# Designing a minibinder against ribonuclease VapC

A single tryptophan sits among the leucines, arginines and histidines of the binding site considered here, on the bacterial ribonuclease VapC. Its partner is a helical minibinder of 63 residues. All structures and binding outcomes below are computed, not measured.

Target sequence: MTSRAVFVDTGAWVALRYRRDSRHTTARTLLERLHTDGLGLVTTEWVLAETVTLLKARGAVDHAIALGEAMQSGQLGLFVESTPDRRRKAWQLFRRYRARAVGYVDCTSFAIMEELALRSYFGFDDDFAKAGFVAYG

Starting binder: NKNRKTTLLTIIYFKIHDKVEDIIIEFIRETGSEDNEEIKAVLFKKGMKLASDIFNEIYEAAQ

Predicted structure:
């Protein structure tokens, strides 16, 4: 159980890295607070894929490469890779959420948070709160 | 503990990248040049001081 960790979503990574993001200062302040509170960071291969794709689309491909390598190395916290079981659980959630505007990556995040018993997320996507998770900050 | 250590390393990661960006932006403003080889040269020259300053900051914070 990773009871002293928060799940870090795409919006948080982007806001942390991209200094012109409107939530940059907020994201950096929350990261300092996470350290002060002794909380670890957890993210996933799916969040990585979404983050680097978005940064590249915004013209920040070198930022995307550097951040993606750092995430994969585990130096920025626990990096969770996909497995057949995790893909199956995420797909079940995706089917369950068919009537909601909840993306596939969000479903993968919910599946991992359930698996690791994580209740809190660092991110700006209201869909996490609607799914019953608690925003850090 | 390990959680506090990795979150600190994440903070340091972003601070380093901020300072690298600051060096590049200042160079472009001062010279008008976006030449890759000139940017690499200024990053090399200033990178040793940057590393020393960050190390001292972390060391002082650990006192």
């Amino acid at each position: 159980m990773t009871s002293r960790a928060v799940f870090v979503d795409t919006g948080a990574w982007v806001a942390l890295r991209y200094r012109r993001d409107s939530r940059h200062t907020t994201a950096r302040t929350l990261l300092e607070r996470l350290h002060t509170d002794g909380l670890g960071l957890v993210t996933t291969e799916w969040v990585l894929a979404e983050t680097v794709t978005l940064l590249k689309a915004r013209g920040a491909v070198d930022h995307a490469i550097a951040l993606g390598e750092a995430m994969q190395s585990g130096q920025l916290g626990l990096f969770v890779e996909s497995t057949p079981d995790r893909r199956r659980k995420a797909w079940q959630l995706f089917r369950r959420y068919r009537a909601r505007a909840v993306g596939y990556v969000d479903c993968t995040s919910f599946a991992i948070m359930e698996e690791l018993a994580l209740r809190s997320y660092f991110g700006f996507d209201d869909d996490f709160a609607k799914a019953g998770f608690v925003a850090y900050g | 503990n390990k959680n506090r250590k990795t979150t600190l390393l994440t903070i340091i990661y972003f601070k380093i990248h901020d300072k690298v960006e600051d060096i590049i932006i200042e160079f472009i403003r001062e010279t008008g040049s976006e030449d890759n080889e000139e940017i690499k040269a200024v990053l090399f020259k200033k990178g040793m001081k940057l590393a020393s300053d960050i190390f001292n900051e972390i060391y002082e914070a650990a006192q």

The binder's first helix lies along the site. Its F14 touches that tryptophan, target W13, its early turns rest against target H35, and its D18, E21 and D22 face target arginines. Each design mutates the template, meaning the best binder so far, and is compared with it.

1. What happens when the first helix takes Y to P at position 13, D to L at position 18 and E to D at position 21? The design ranks far worse, and no reliable complex emerges. In the template, Y13 hydrogen-bonds to the backbone of target A66 and L67, while the two acids pair with target R17, R19 and R28. Proline may distort the helix and leucine removes a charge, but the effects cannot be separated.

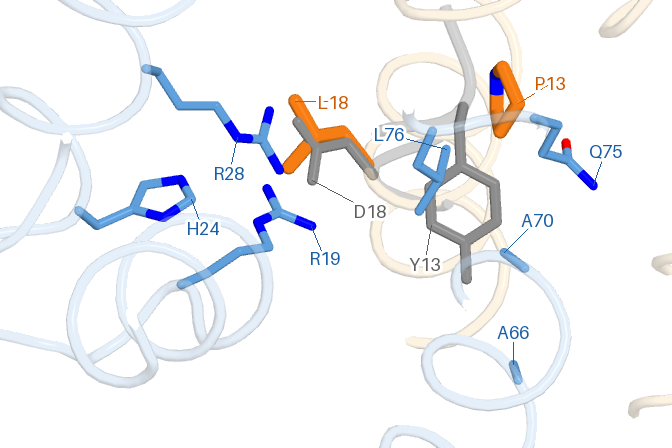
Y to P at position 13 and D to L at position 18 near target R19, R28 and A66, with old side chains gray, new ones orange and target residues blue. Throughout, dashed lines are the polar contacts of just the one model drawn; some don't hold up in repeat predictions, and the text doesn't count them.

2. How about I to V at position 11, Y to F at position 13 and F to S at position 14? Computed binding goes down sharply, and the binder's placement is uncertain. Template F14 touches target W13, L16, R17, R28, L31 and L67, a surface that a small, polar serine could hardly cover. That is a plausible cause, though the other mutations may contribute.

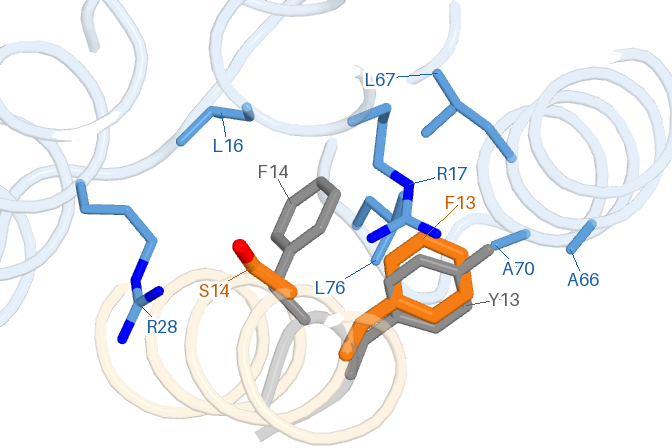
Y to F at position 13 and F to S at position 14, with target L16, R17, R28 and L67.

3. What does L to Y at position 8 do? Predicted binding is about the same, and the template stays. Either side chain rests against target H35, so the larger ring appears to offer little that leucine does not already supply.

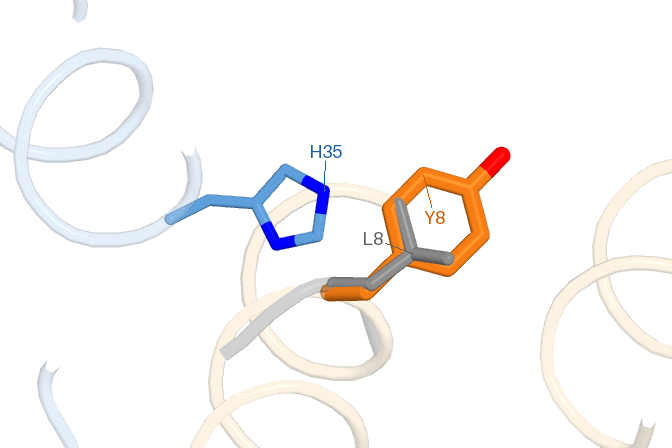
L to Y at position 8, beside target H35.

4. And D to V at position 18, on its own? This is expected to hurt binding. Binder D18 forms salt bridges with target R19 and R28, whereas valine only grazes the area, and binder F14 also loses contact with target R28 and L31. This positively charged patch seems to need an acidic partner.

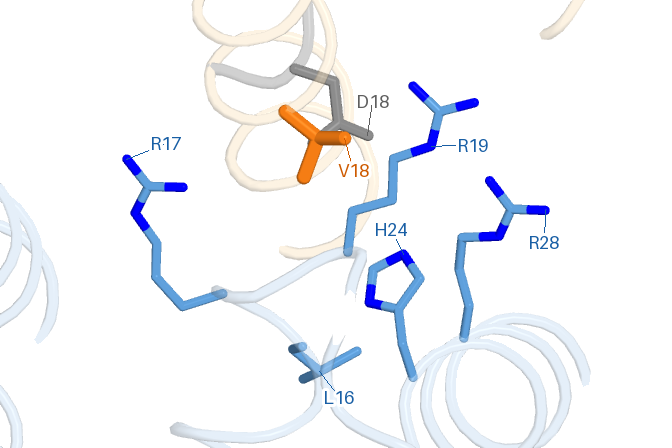
D to V at position 18, among target R17, R19, H24 and R28.

5. What follows from R to S at position 4, I to L at position 11 and H to F at position 17? The design ranks worse. Serine gives up the arginine's hydrogen bonds to target H35 and T36. Leucine still touches target L31 and E32 but misses H35, while phenylalanine lies against target R17 as histidine does. A looser hold around target H35 may be responsible, though no single mutation is isolated.

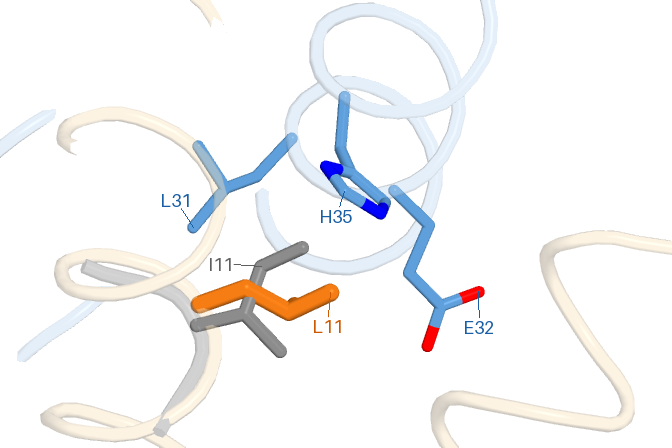
I to L at position 11, with target L31, E32 and H35.

6. Where do N to L at position 3, R to T at position 4 and Y to F at position 13 leave the design? It ranks about level with the template, which is kept. All three positions lose hydrogen bonds, but L3 touches target G40 and G77, T4 meets target G38, and F13 keeps the ring against target L67, A70 and L76. New packing may offset the lost bonds.

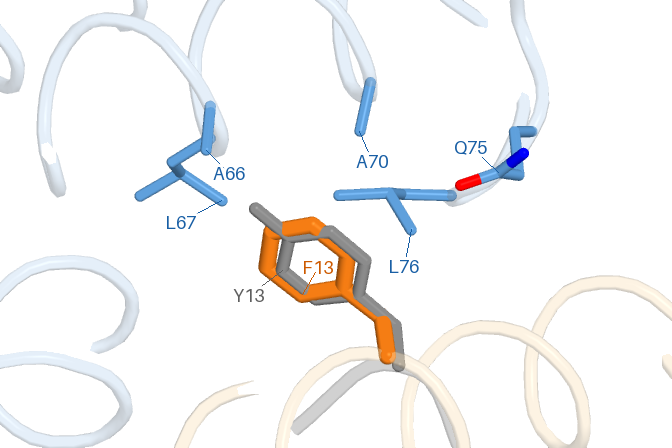
Y to F at position 13, with target A66, L67, A70 and L76.

7. What comes of T to E at position 10? It is predicted to improve binding greatly, and this design becomes the template. Threonine touches target L31, L41 and L76, and glutamate keeps only the last two. Elsewhere, binder T7 gains a hydrogen bond to target H35 and binder D18 a salt bridge to target R17, while some packing near the start of the helix is lost. The helix may settle differently, but the contacts do not readily explain so large a gain from an acid among leucines.

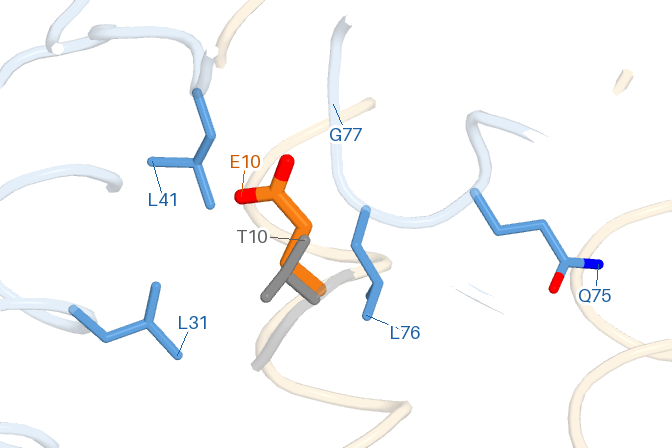
T to E at position 10, near target L31, L41, L76 and G77.

8. On the binder's second helix, what is the effect of F to G at position 55? The design ranks far worse and cannot be placed with confidence. Template F55 lies against target Q75. Glycine removes that ring and favors helices poorly, so both the contact and the binder's fold may suffer.

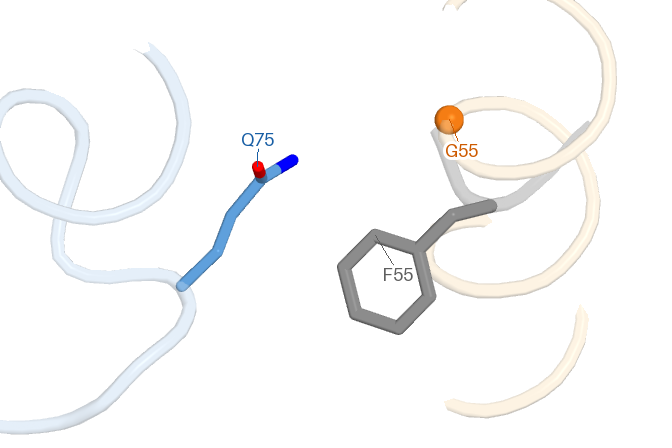
F to G at position 55, beside target Q75.

9. How does the binder respond to R to E at position 4, I to L at position 11 and F to M at position 44? Computed binding drops steeply, leaving no dependable arrangement to inspect. In the template, R4 hydrogen-bonds to target H35 and T36, I11 touches target L31, E32 and H35, and F44 on the second helix meets target H63. Both designs with leucine at position 11 fare poorly, but both also replace binder R4, so the cause remains open.

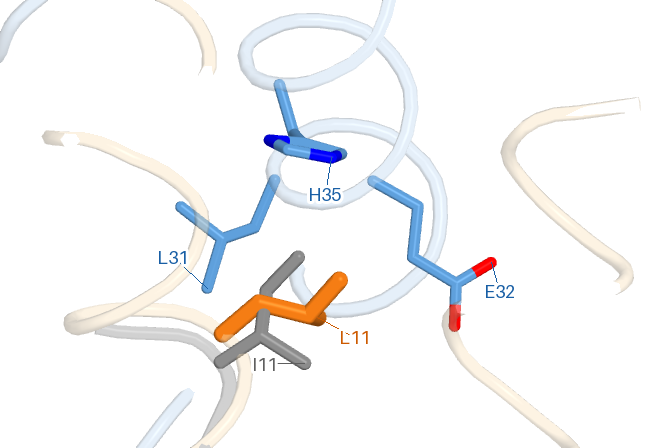
I to L at position 11, facing target L31, E32 and H35.

10. What does Y to F at position 13 do alone, now that the template carries E10? It is predicted to impair binding severely, and no trustworthy complex results. The mutation removes only the hydroxyl, which suggests that tyrosine's hydrogen bonds to the backbone of target A66 and L67 matter here. Design 6 tolerates the same mutation, so any such need depends on the rest of the binder.

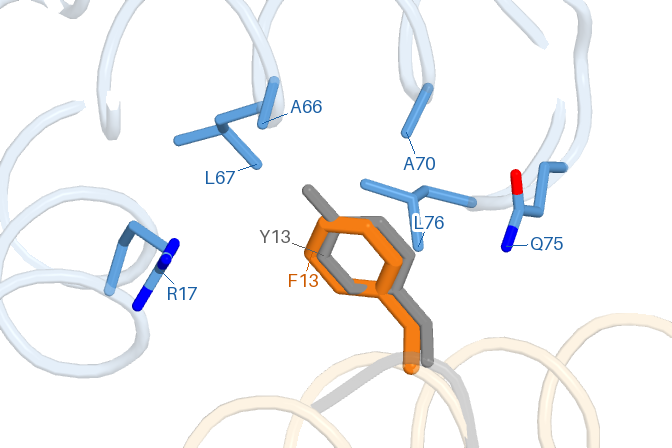
Y to F at position 13, near target A66, L67, A70 and L76.

11. What about Y to L at position 59, late in the second helix? This ranks far worse, with the binder's position unresolved. Like binder F55, Y59 rests on target Q75. A broad ring may cover that glutamine in a way leucine cannot, or it may support the binder's own fold.

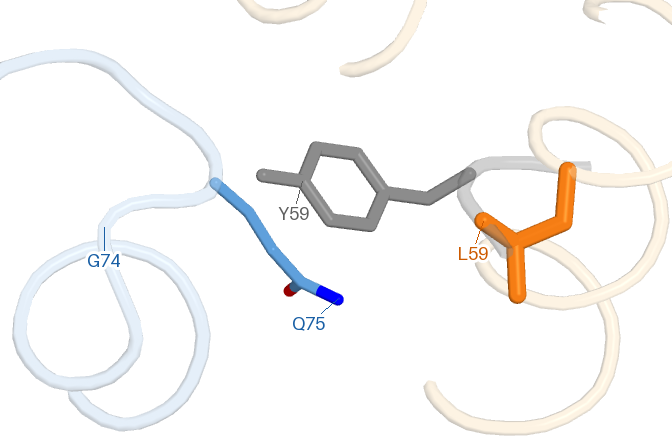
Y to L at position 59, with target G74 and Q75.

12. How do H to N at position 17, E to Q at position 21 and F to Y at position 55 fare together? They are expected to hurt binding badly, and the new contacts cannot be read reliably. Template H17 only brushes the target and F55 touches target Q75, while E21 forms salt bridges with target R17 and R19. Neutralizing that acid is a reasonable suspect, though it is not tested alone.

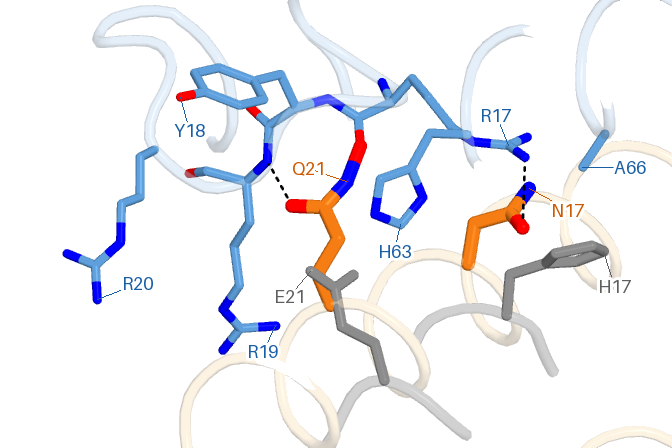
H to N at position 17 and E to Q at position 21, with target R17, R19 and H63.

13. Back on the first helix, what does T to Q at position 6 bring? Computed binding goes up, and Q6 joins E10 in the template. Threonine has no lasting contact with the target, whereas glutamine hydrogen-bonds to the backbone of target Q75, probably thanks to its longer reach. Binder N3 also gains packing against target L39 and G40, and binder R4 against target H35.

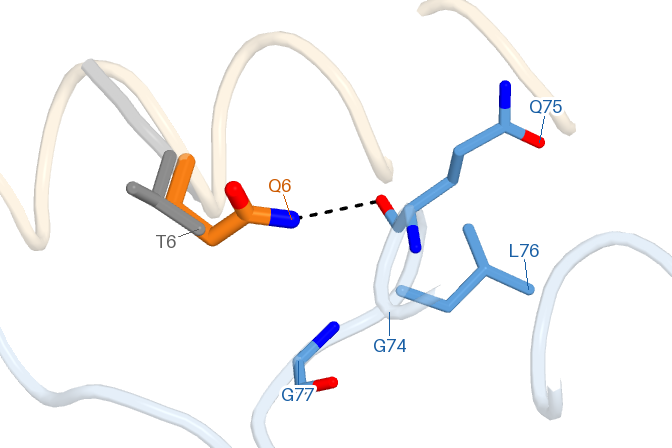
T to Q at position 6, beside target G74, Q75, L76 and G77.

14. What is the result of T to V at position 7? The design ranks worse. Valine is about the size of threonine and touches target L34 and H35, but it lacks the hydroxyl that hydrogen-bonds to that histidine. In this template, the added packing apparently does not repay the lost bond.

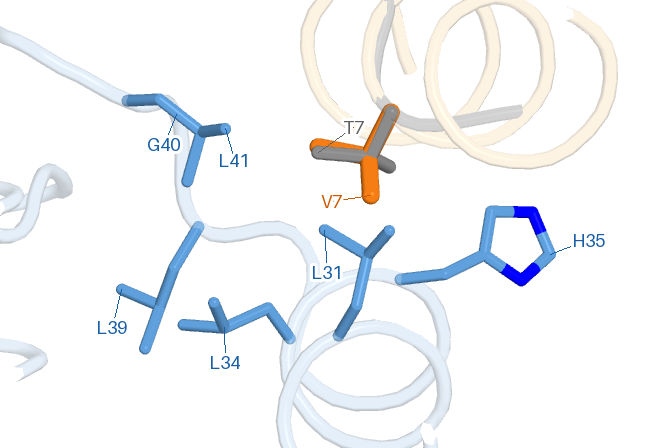
T to V at position 7, among target L34, H35 and L41.

15. And F to Y at position 44? The ranking hardly moves, so the template keeps phenylalanine. Both rings lie against target H63, and tyrosine also reaches target D62. An extra contact need not improve predicted binding.

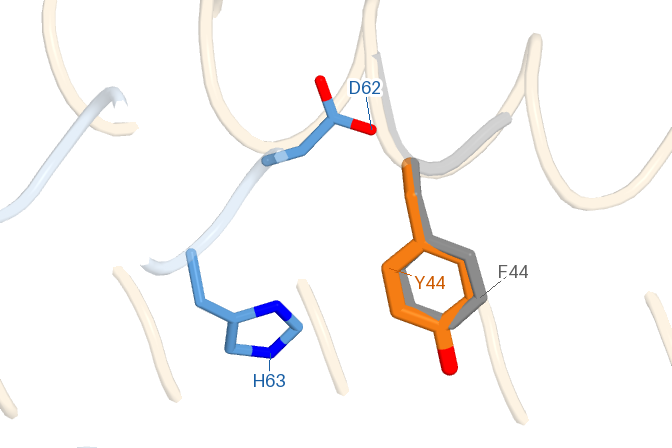
F to Y at position 44, with target D62 and H63.

16. With Q6 and E10 both in the template, how does Y to F at position 13 turn out? Once more it ranks far worse, with no convincing placement. The hydrogen bond added by binder Q6 does not seem to replace those that tyrosine makes to target A66 and L67.

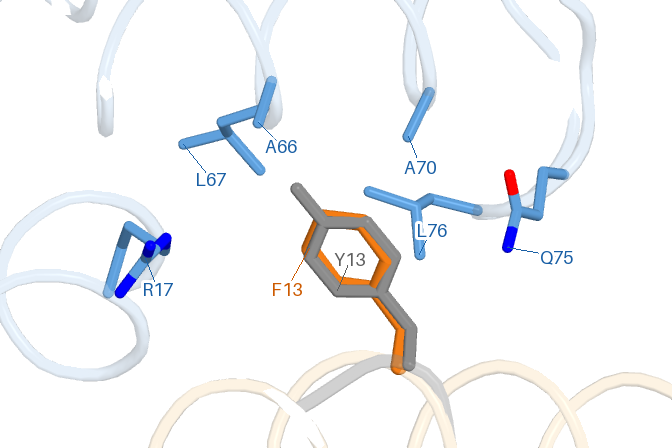
Y to F at position 13, beside target A66, L67, Q75 and L76.

17. What happens when T to V at position 7, E to V at position 10 and Y to F at position 13 come together? The combination is predicted to improve binding and becomes the template. Hydrogen bonds to target H35, A66 and L67 go, as does one that E10 by now makes to the backbone of target G77. Instead, V7 touches target L34, H35 and L41, V10 touches target L31, L41 and L76, and F13 stays on target L67, A70 and L76. Binder F14 also regains contact with target W13. Two of these mutations rank worse alone, so the effects do not simply add. The three positions lie on successive helical turns, and a continuous nonpolar stripe may suit the target's leucines better than one interrupted by glutamate.

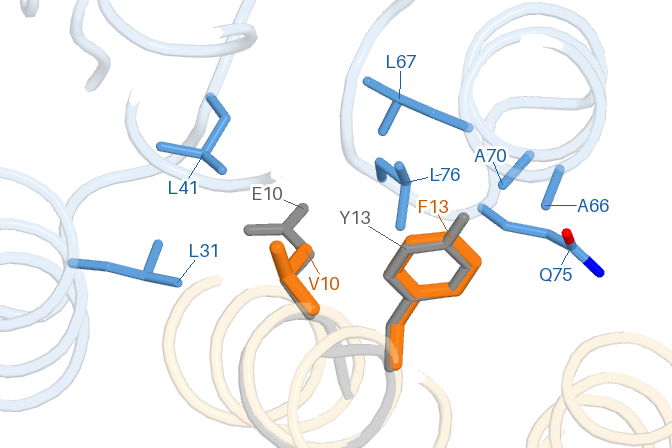
E to V at position 10 and Y to F at position 13, with target L31, L41, L67 and L76.

18. What does M to Y at position 48 do on the second helix? Computed binding falls a long way, and the template stands. Methionine lies against target D62 and H63, while tyrosine finds no stable partner on the target. Binder E21 and F44 also lose their packing against target H63, suggesting that the rigid ring disturbs a region where flexible methionine fits.

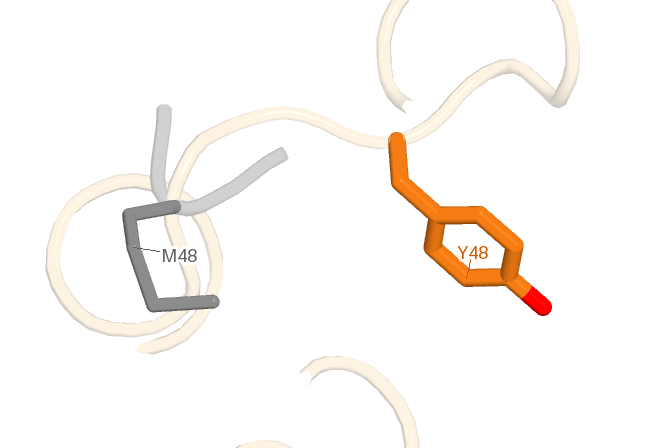
M to Y at position 48, with no target residue near enough to be drawn.

The best binder overall is design 17, which ranks far better than the start and has a confidently predicted interface. It carries T to Q at position 6, T to V at positions 7 and 10, and Y to F at position 13.

Final binder: NKNRKQVLLVIIFFKIHDKVEDIIIEFIRETGSEDNEEIKAVLFKKGMKLASDIFNEIYEAAQ

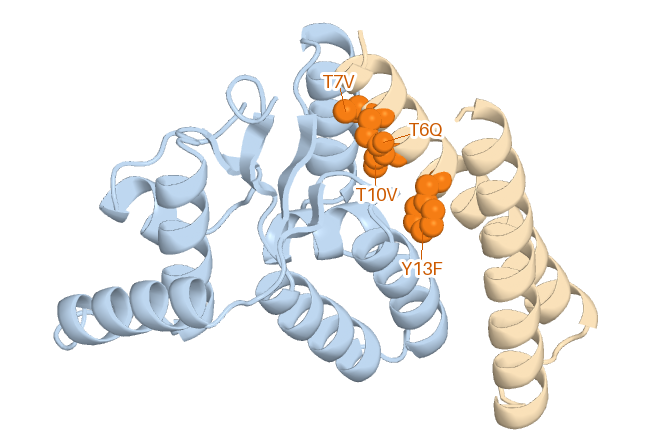
The final complex, with the target pale blue, the binder pale orange and side chains that differ from the start as orange spheres.

What, then, does this target want? The predictions favor a helix with a nonpolar face, made of binder V7, V10, I11, F13 and F14, laid across the target's leucines and reaching its tryptophan. At one end, they favor acids at binder positions 18 and 21, alongside the unvaried D22, facing the target's arginines. At the other, glutamine at position 6 reaches the target backbone. On the second helix, they favor keeping an aromatic ring at position 44 and methionine at 48 by target H63, and rings at 55 and 59 by target Q75.

The predictions argue against valine at position 18, tyrosine at 48, glycine at 55 and leucine at 59, and less directly against proline at 13 and serine at 14. Positions 7, 10 and 13 are best chosen as a set: with glutamate at 10, predicted binding benefits from the hydroxyls at 7 and 13, while the top-ranked design makes all three nonpolar together.